# Designing a minibinder against a bacterial thioesterase domain

How can a small helical protein grip a surface that offers exposed backbone, greasy side chains and charges side by side? That was the problem posed by this site on a bacterial thioesterase domain-containing protein, where strands lie beside helices and loops. Nonpolar groups gain from being covered, whereas polar groups that give up water need new partners.

Target sequence: MAGRPASPDHGRMHTLARTWIDDVLAGSPVTRALGIEVVAAAPEEVTLRLAFRHDLTTVPGVLHGGVVATLVDVAGAAASASGLTPGDAATGGATTQLDVSYAGAAGSDLTATATVLRRTRSATHSQVVVRDLDGEVVALAQVTSRIFH

Starting binder, 73 residues: SNSSDEADEALDAAHRRLLELIRQYLKDNPGATFGEAIDYAIEQLRKAGLIDAAAFFQKHKNKLKFPPDLINQ

Predicted structure:
């Protein structure tokens, strides 16, 4: 389990939040089918990875924009979940807005870092930056998540 | 504002009702899909007069996230 658990901030993210991220979001059928993995998760910041595959491409060598949008959606939802504690009594959520700006060709494995910019009782607003293996930004996004209590 | 808080609380209450309706429908209909259970639950909310909540869940149906125990039954 490289890069995860005994992180210096492991006491900052509640196990409830990790359960939602691992079981509901990263564990969903579409996320498993695409091979999206959690690389790091901390309160208000989650990093996911997607390995490049030719069957995910729109043209040879370029990942489909819908695959990038799926990666962004999961990342934003995970960031929203990253701050949950039992006191929240959260029962579910919904992505209510997904706004993706495609900034470059997605021609390699991708890393998506979702950062919470604002959290209220019922909503989380996250920024997602998607980078290729060279560190170049290939997508920028805003994700709004509703949290039901 | 107070009206925003009240609307959020009402939607939360409707969501808890939605989950109860889904659980009951799946229990009563072992061969049903999860999508059928969601459609049933939204319609019951509409029939109960919770029109705004039903519209919200219908609009966001494909983006709803559910508790693991409901998914893994």
């Amino acid at each position: 389990m490289a890069g995860r658990p005994a992180s210096p901030d492991h006491g900052r993210m509640h196990t409830l939040a990790r359960t939602w991220i691992d079981d509901v979001l990263a564990g969903s059928p579409v996320t498993r089918a695409l091979g999206i993995e959690v690389v790091a998760a901390a309160p208000e910041e989650v990093t996911l990875r997607l390995a490049f595959r030719h069957d995910l491409t729109t043209v040879p060598g370029v990942l489909h924009g819908g695959v990038v949008a799926t990666l962004v959606d999961v990342a934003g939802a995970a960031a929203s979940a990253s701050g949950l504690t039992p006191g929240d009594a959260a029962t579910g959520g919904a992505t209510t807005q997904l706004d993706v700006s495609y900034a470059g060709a997605a021609g390699s494995d991708l890393t998506a870092t979702a950062t919470v910019l604002r959290r209220t009782r019922s909503a989380t607003h996250s920024q997602v930056v998607v980078r290729d293996l060279d560190g170049e930004v290939v997508a920028l996004a805003q994700v709004t998540s509703r949290i039901f209590h | 504002s107070n009206s925003s808080d009240e609307a959020d609380e009402a939607l939360d209450a409707a969501h808890r009702r939605l989950l109860e309706l889904i659980r009951q429908y799946l229990k009563d209909n072992p061969g049903a899909t999860f999508g059928e259970a969601i459609d049933y639950a939204i319609e019951q909310l509409r029939k109960a007069g919770l029109i705004d909540a039903a519209a919200f869940f219908q609009k966001h149906k494909n983006k709803l996230k559910f508790p693991p125990d409901l998914i893994n039954q």

The structures and outcomes here are model predictions, and none has been checked by experiment. Each step altered the best design so far, called the template, and was compared with it. All changes were made in the binder.

## The surface around the target's Phe148

The first step was Phe56Leu/Phe57Tyr. Both binder rings lay against the target's Phe148, and Phe56 also touched its Thr96 and Arg146. The pair scored far below the template and was dropped. No reliable binding arrangement was predicted. Losing one ring and adding a hydroxyl to the other may have disrupted a nonpolar cluster, though either change could have been responsible.

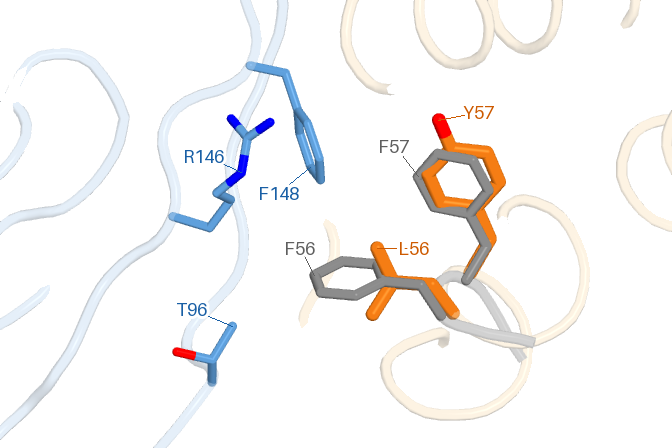
Phe56Leu/Phe57Tyr beside the target's Thr96, Arg146 and Phe148, with old side chains gray, new ones orange and target residues blue. Dashes in these pictures mark polar contacts in a single prediction; the text follows the consensus of the predictions, so the two can differ.

Leu11Val/Leu19Phe altered the binder's first helix, where Leu11 rested on the target's Arg146 and Phe148 and Leu19 only grazed its Thr91. This was computed to be strongly unfavorable. The binder no longer had a dependable placement. Valine is shorter and less suited to helices than leucine, and the added ring might have crowded the binder's own packing.

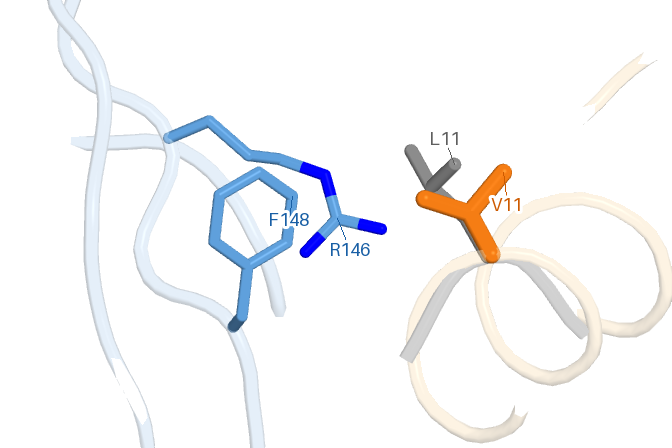
Leu11Val with the target's Arg146 and Phe148.

## The binder loop along the target's strand

Binder Lys65 touched the target's Leu25 and Gly93 and made a backbone hydrogen bond with that glycine. Lys65Tyr scored about level with the template, so lysine stayed. The tyrosine preserved these contacts and also reached the target's Ala77 and Ala94. A ring evidently fitted, but the extra contact brought no clear gain.

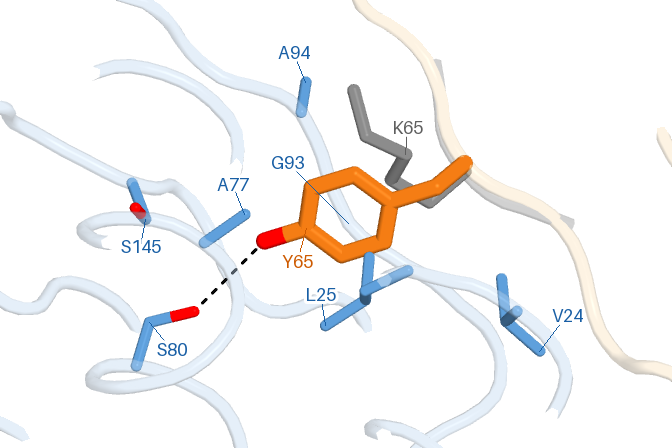
Lys65Tyr among the target's Val24, Leu25, Ala77, Gly93 and Ala94.

Lys63Glu reversed the charge of a loop residue that lay on the target's Thr95 and paired with its backbone. The change was computed to be favorable and entered the template. Glutamate hydrogen-bonded to Thr95 and touched the target's Ala94 as well. These contacts may have helped, although the gain was surprising because the new carboxylate sat near the target's negative Asp73.

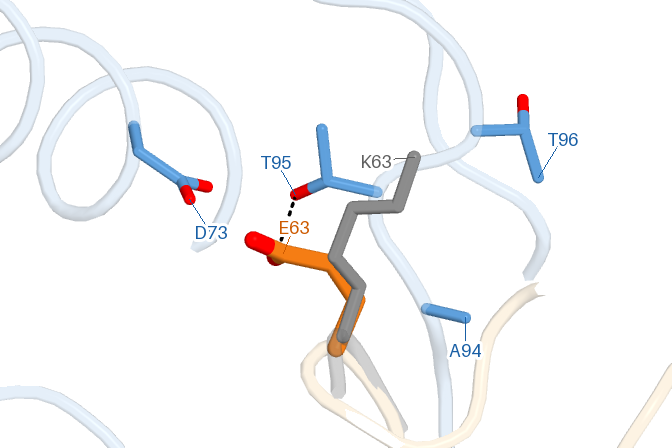
Lys63Glu near the target's Asp73, Ala94, Thr95 and Thr96.

## Polar and nonpolar contacts on both sides of the site

Leu11Glu/Pro68Glu replaced binder residues that touched the target's Phe148 and Val24, respectively. The outcome was computed to be roughly neutral, and neither change was kept. Glu11 traded its nonpolar contact for a salt bridge to the target's Arg146, while Glu68 lay against the target's like-charged Asp23. Attraction at one position may have offset repulsion at the other.

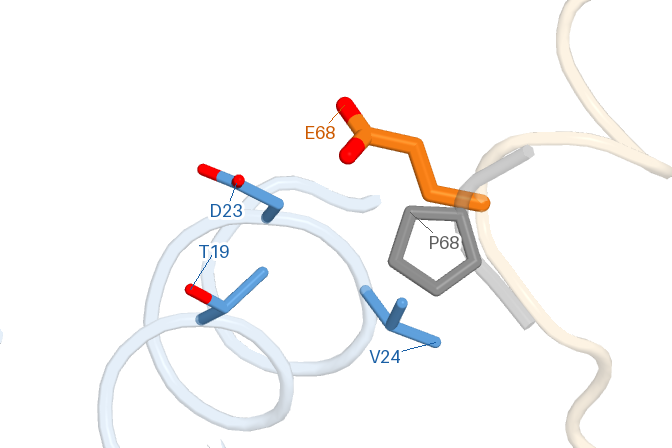
Pro68Glu beside the target's Thr19, Asp23 and Val24.

Next came Leu11Ser/Asp12Ser. Besides the leucine's contact with the target's Phe148, this involved Asp12, which formed salt bridges to the target's Arg121 and Arg146, touched Phe148 and His149, and hydrogen-bonded to the His149 backbone. The variant scored well below the template, a large loss, and no convincing complex emerged. Small, neutral serines probably could supply neither the packing nor the charge.

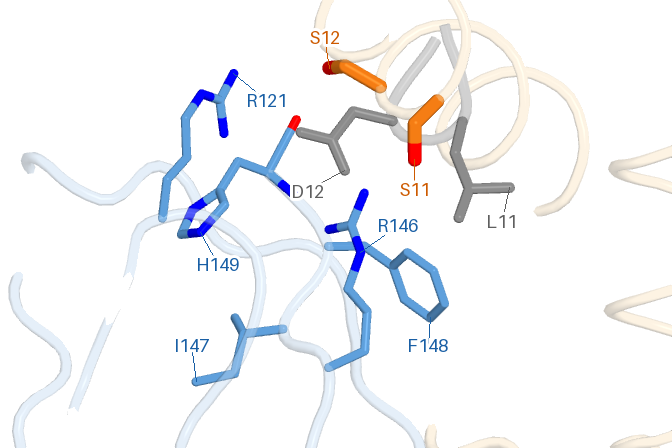
Leu11Ser/Asp12Ser laid onto the template's pose near the target's Arg121, Arg146, Phe148 and His149.

In Asp5Val/Lys65His, the aspartate had no lasting target contact, while the lysine touched the target's Val24, Leu25 and Gly93. The step was computed to be unfavorable. Val5 also stayed clear of the target, and His65 kept the backbone bond but lost Val24. Reduced coverage could explain this, as could a cost of valine in the first helix.

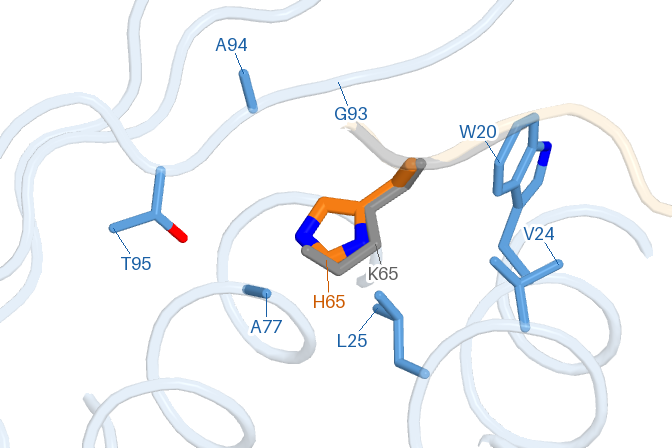
Lys65His among the target's Trp20, Val24, Leu25 and Gly93.

Asp12Leu/Glu63Ser removed two binder carboxylates, one bridging the target's arginines and the other bonded to its Thr95. This design scored far below the template. Its position on the target became uncertain. Leucine resembles aspartate in shape but cannot pair with arginine, a plausible cause that could not be separated from the effect of Ser63.

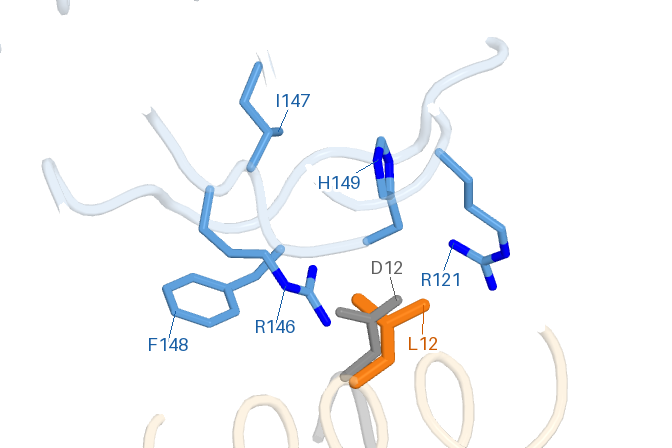
Asp12Leu laid onto the template's pose beside the target's Arg121, Arg146 and His149.

His60Val/Lys65Trp changed a third-helix residue resting on the target's Thr96, together with the loop lysine on its Val24, Leu25 and Gly93. The combination scored above the template, and both changes were carried forward. Val60 touched the target's Ala94, while Trp65 covered Leu25, Gly93 and Ala94 and retained the backbone bond. Binder Asp8 also gained contact with the target's Arg121. Glycine and alanine leave room for a broad ring, so better nonpolar packing was a likely reason. However, tyrosine alone had not helped, and the valine may have contributed.

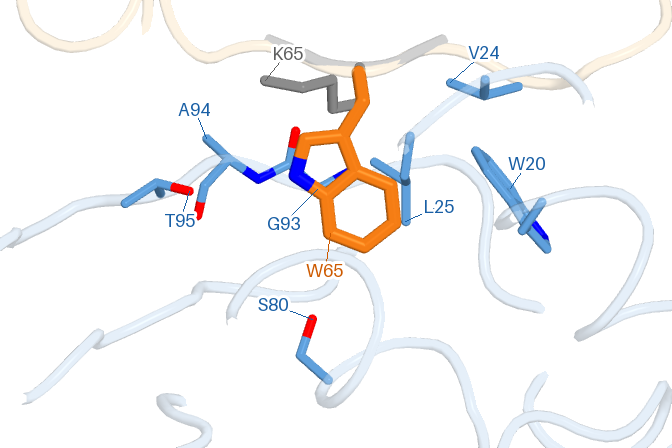
Lys65Trp with the target's Trp20, Val24, Leu25, Gly93 and Ala94.

Glu9Met/Asp12Ser replaced a glutamate that only brushed the target's Arg121 and the aspartate that bridged Arg121 and Arg146. It was computed to be highly unfavorable. Again, no trustworthy arrangement was found. The same thing had now happened with different changes accompanying the loss of Asp12, which implicated that residue without isolating it.

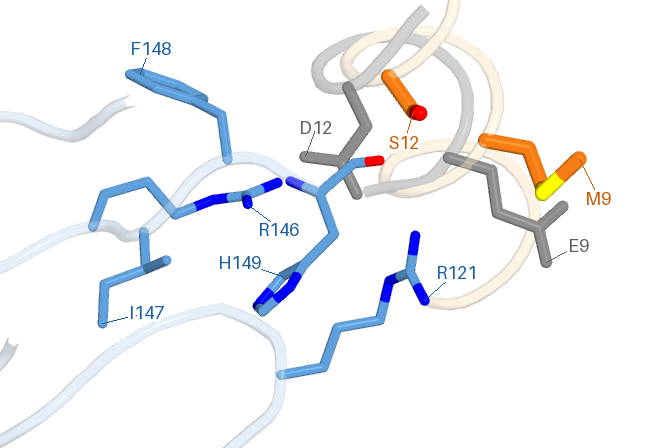
Glu9Met/Asp12Ser laid onto the template's pose near the target's Arg121, Arg146 and His149.

## The loop and its neighboring helices

Binder Phe57 touched the target's Phe148, and binder Pro67 lay on its Trp20 and Thr91. Phe57Val/Pro67Tyr scored below the template. Val57 made no steady target contact, and Tyr67 kept Trp20 but exchanged Thr91 for Val24. Binder Trp65 moved off the target's Ala94 toward Val24, and Asp8 lost Arg121. The missing ring and a less constrained loop were both plausible costs.

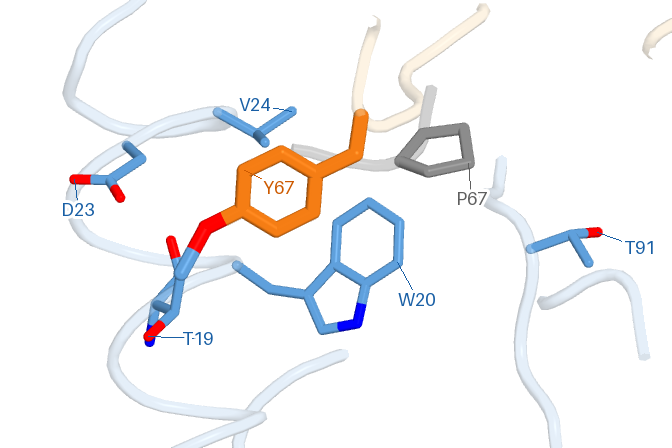
Pro67Tyr beside the target's Trp20, Val24 and Thr91.

Glu63Arg put a positive charge where glutamate had bonded to the target's Thr95, close to Asp73. This single change was computed to be unfavorable. Arginine hydrogen-bonded to the Thr95 backbone but formed no salt bridge with Asp73, and binder Asp8 lost contact with the target's Arg121. Glutamate had thus outperformed both lysine and arginine. The local contacts did not fully explain why, but a nearby acid was clearly a poor guide to the preferred charge.

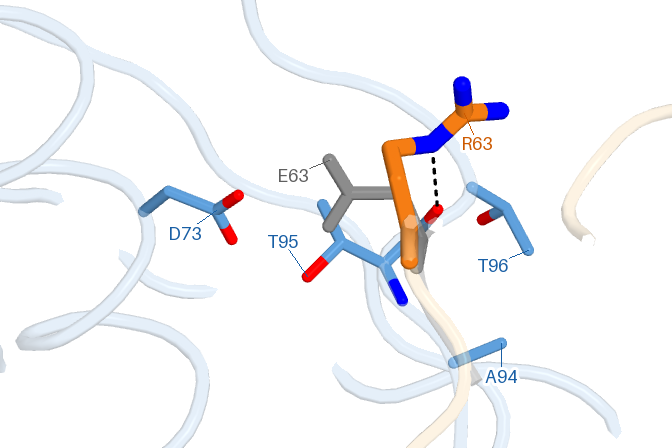
Glu63Arg near the target's Asp73, Ala94 and Thr95.

Glu9Asp/Leu64Tyr shortened the acid at the fringe of the target's Arg121 and enlarged a loop residue on its Phe148. The pair scored above the template and was adopted. Asp9 formed a salt bridge with Arg121, Tyr64 maintained contact with Phe148, and binder Glu63 gained a backbone hydrogen bond to the target's Thr95. Better charge pairing and a better seated loop may both have contributed.

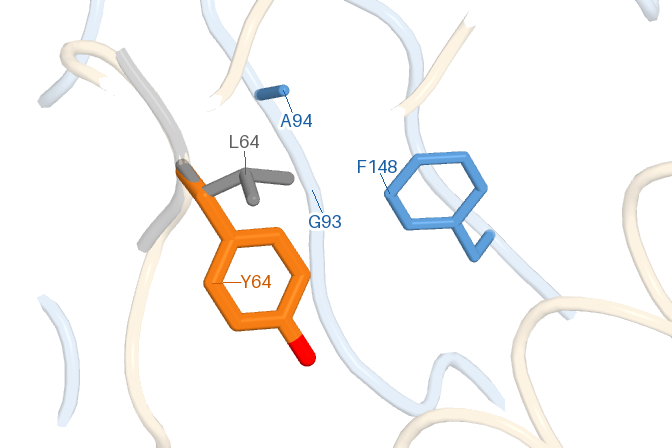
Leu64Tyr with the target's Gly93, Ala94 and Phe148.

His15Trp/Glu63Gln altered a histidine that hydrogen-bonded to the target's Thr91 and touched Phe148, along with the glutamate on Thr95. The computed effect was strongly unfavorable. Yet Trp15 added contacts with the target's Gly92 and Thr91 backbone, and Gln63 hydrogen-bonded to its Asp73. Elsewhere, binder Phe56 lost the target's Thr96 and Arg146, and binder Tyr64 lost Phe148. The bulky tryptophan may have displaced its neighbors, so that local gains came at the expense of the wider interface.

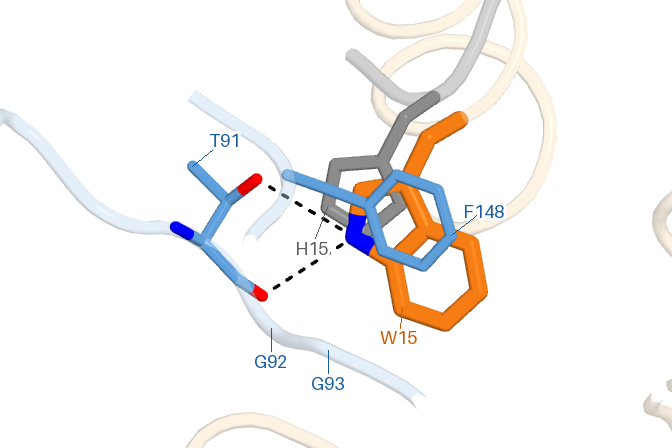
His15Trp beside the target's Thr91, Gly92 and Phe148.

Tyr64Phe removed only the hydroxyl from a binder ring lying on the target's Phe148. It scored below the template. Phe64 still touched Phe148, but neighboring Trp65 lost the target's Trp20. The hydroxyl had shown no hydrogen bond to the target, so any benefit was probably indirect, perhaps through the shape of the loop.

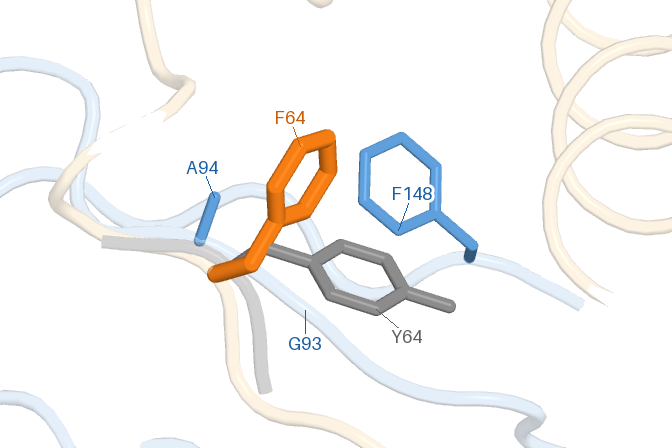
Tyr64Phe near the target's Gly93, Ala94 and Phe148.

Asp8Trp/Trp65Tyr changed both sides of the interface. Asp8 touched the target's Arg121 and Ser122 and held Arg146 by a salt bridge and a backbone hydrogen bond. Trp65 by then spanned the target's Trp20, Leu25, Ala77, Gly93, Ala94, Ser145 and Ile147. The variant scored far below the template. Trp8 kept the backbone bond and hydrogen-bonded to Ser122 but lacked the salt bridge, while Tyr65 gained Val24 and missed Ser145 and Ile147. Binder Asp12 also lost Phe148, and Phe56 lost Thr96 and Arg146. Lost charge pairing and shorter reach could each have mattered.

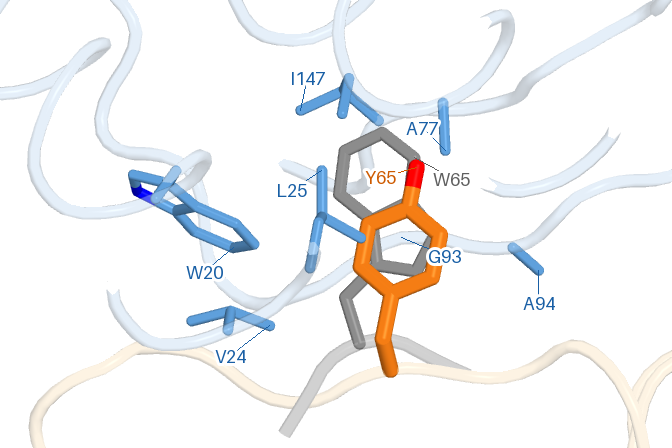
Trp65Tyr among the target's Trp20, Leu25, Ala77, Gly93 and Ile147.

## The whole interface

The best design carried Glu9Asp/His60Val/Lys63Glu/Leu64Tyr/Lys65Trp. It scored far above the starting binder, and its interface was predicted with confidence.

Final sequence: SNSSDEADDALDAAHRRLLELIRQYLKDNPGATFGEAIDYAIEQLRKAGLIDAAAFFQKVKNEYWFPPDLINQ

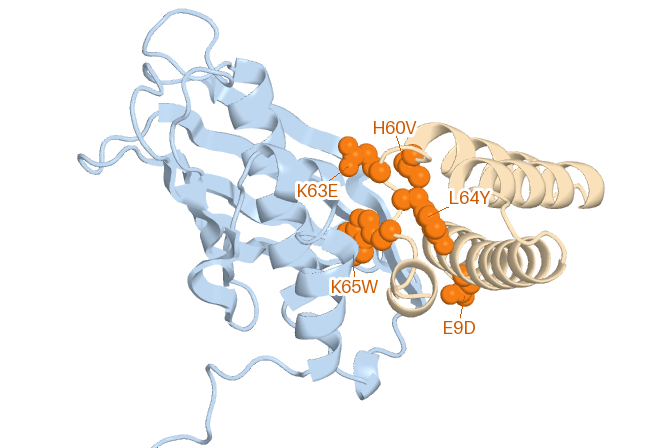
The final complex, with the target pale blue, the binder pale orange and side chains that differ from the start as orange spheres.

The predictions favored an acidic first helix, with binder Asp8, Asp9 and Asp12 facing the target's Arg121 and Arg146. They also favored surrounding the target's Phe148 with binder Leu11, His15, Phe56, Phe57 and Tyr64. Much of this evidence came from paired changes, so individual contributions remained uncertain.

Along the target's strand, the preferred loop paired its backbone with Gly93 and Thr95. Single changes supported glutamate over a basic residue at binder position 63 and tyrosine over phenylalanine at 64. Tryptophan at 65, introduced with valine at 60, covered the largely nonpolar patch between the target's helices and strands.

The predictions argued against removing Asp12, shrinking the binder's rings beside Phe148, or placing bulky residues at positions 8 and 15. Added contacts looked worthwhile only when the rest of the interface stayed in place.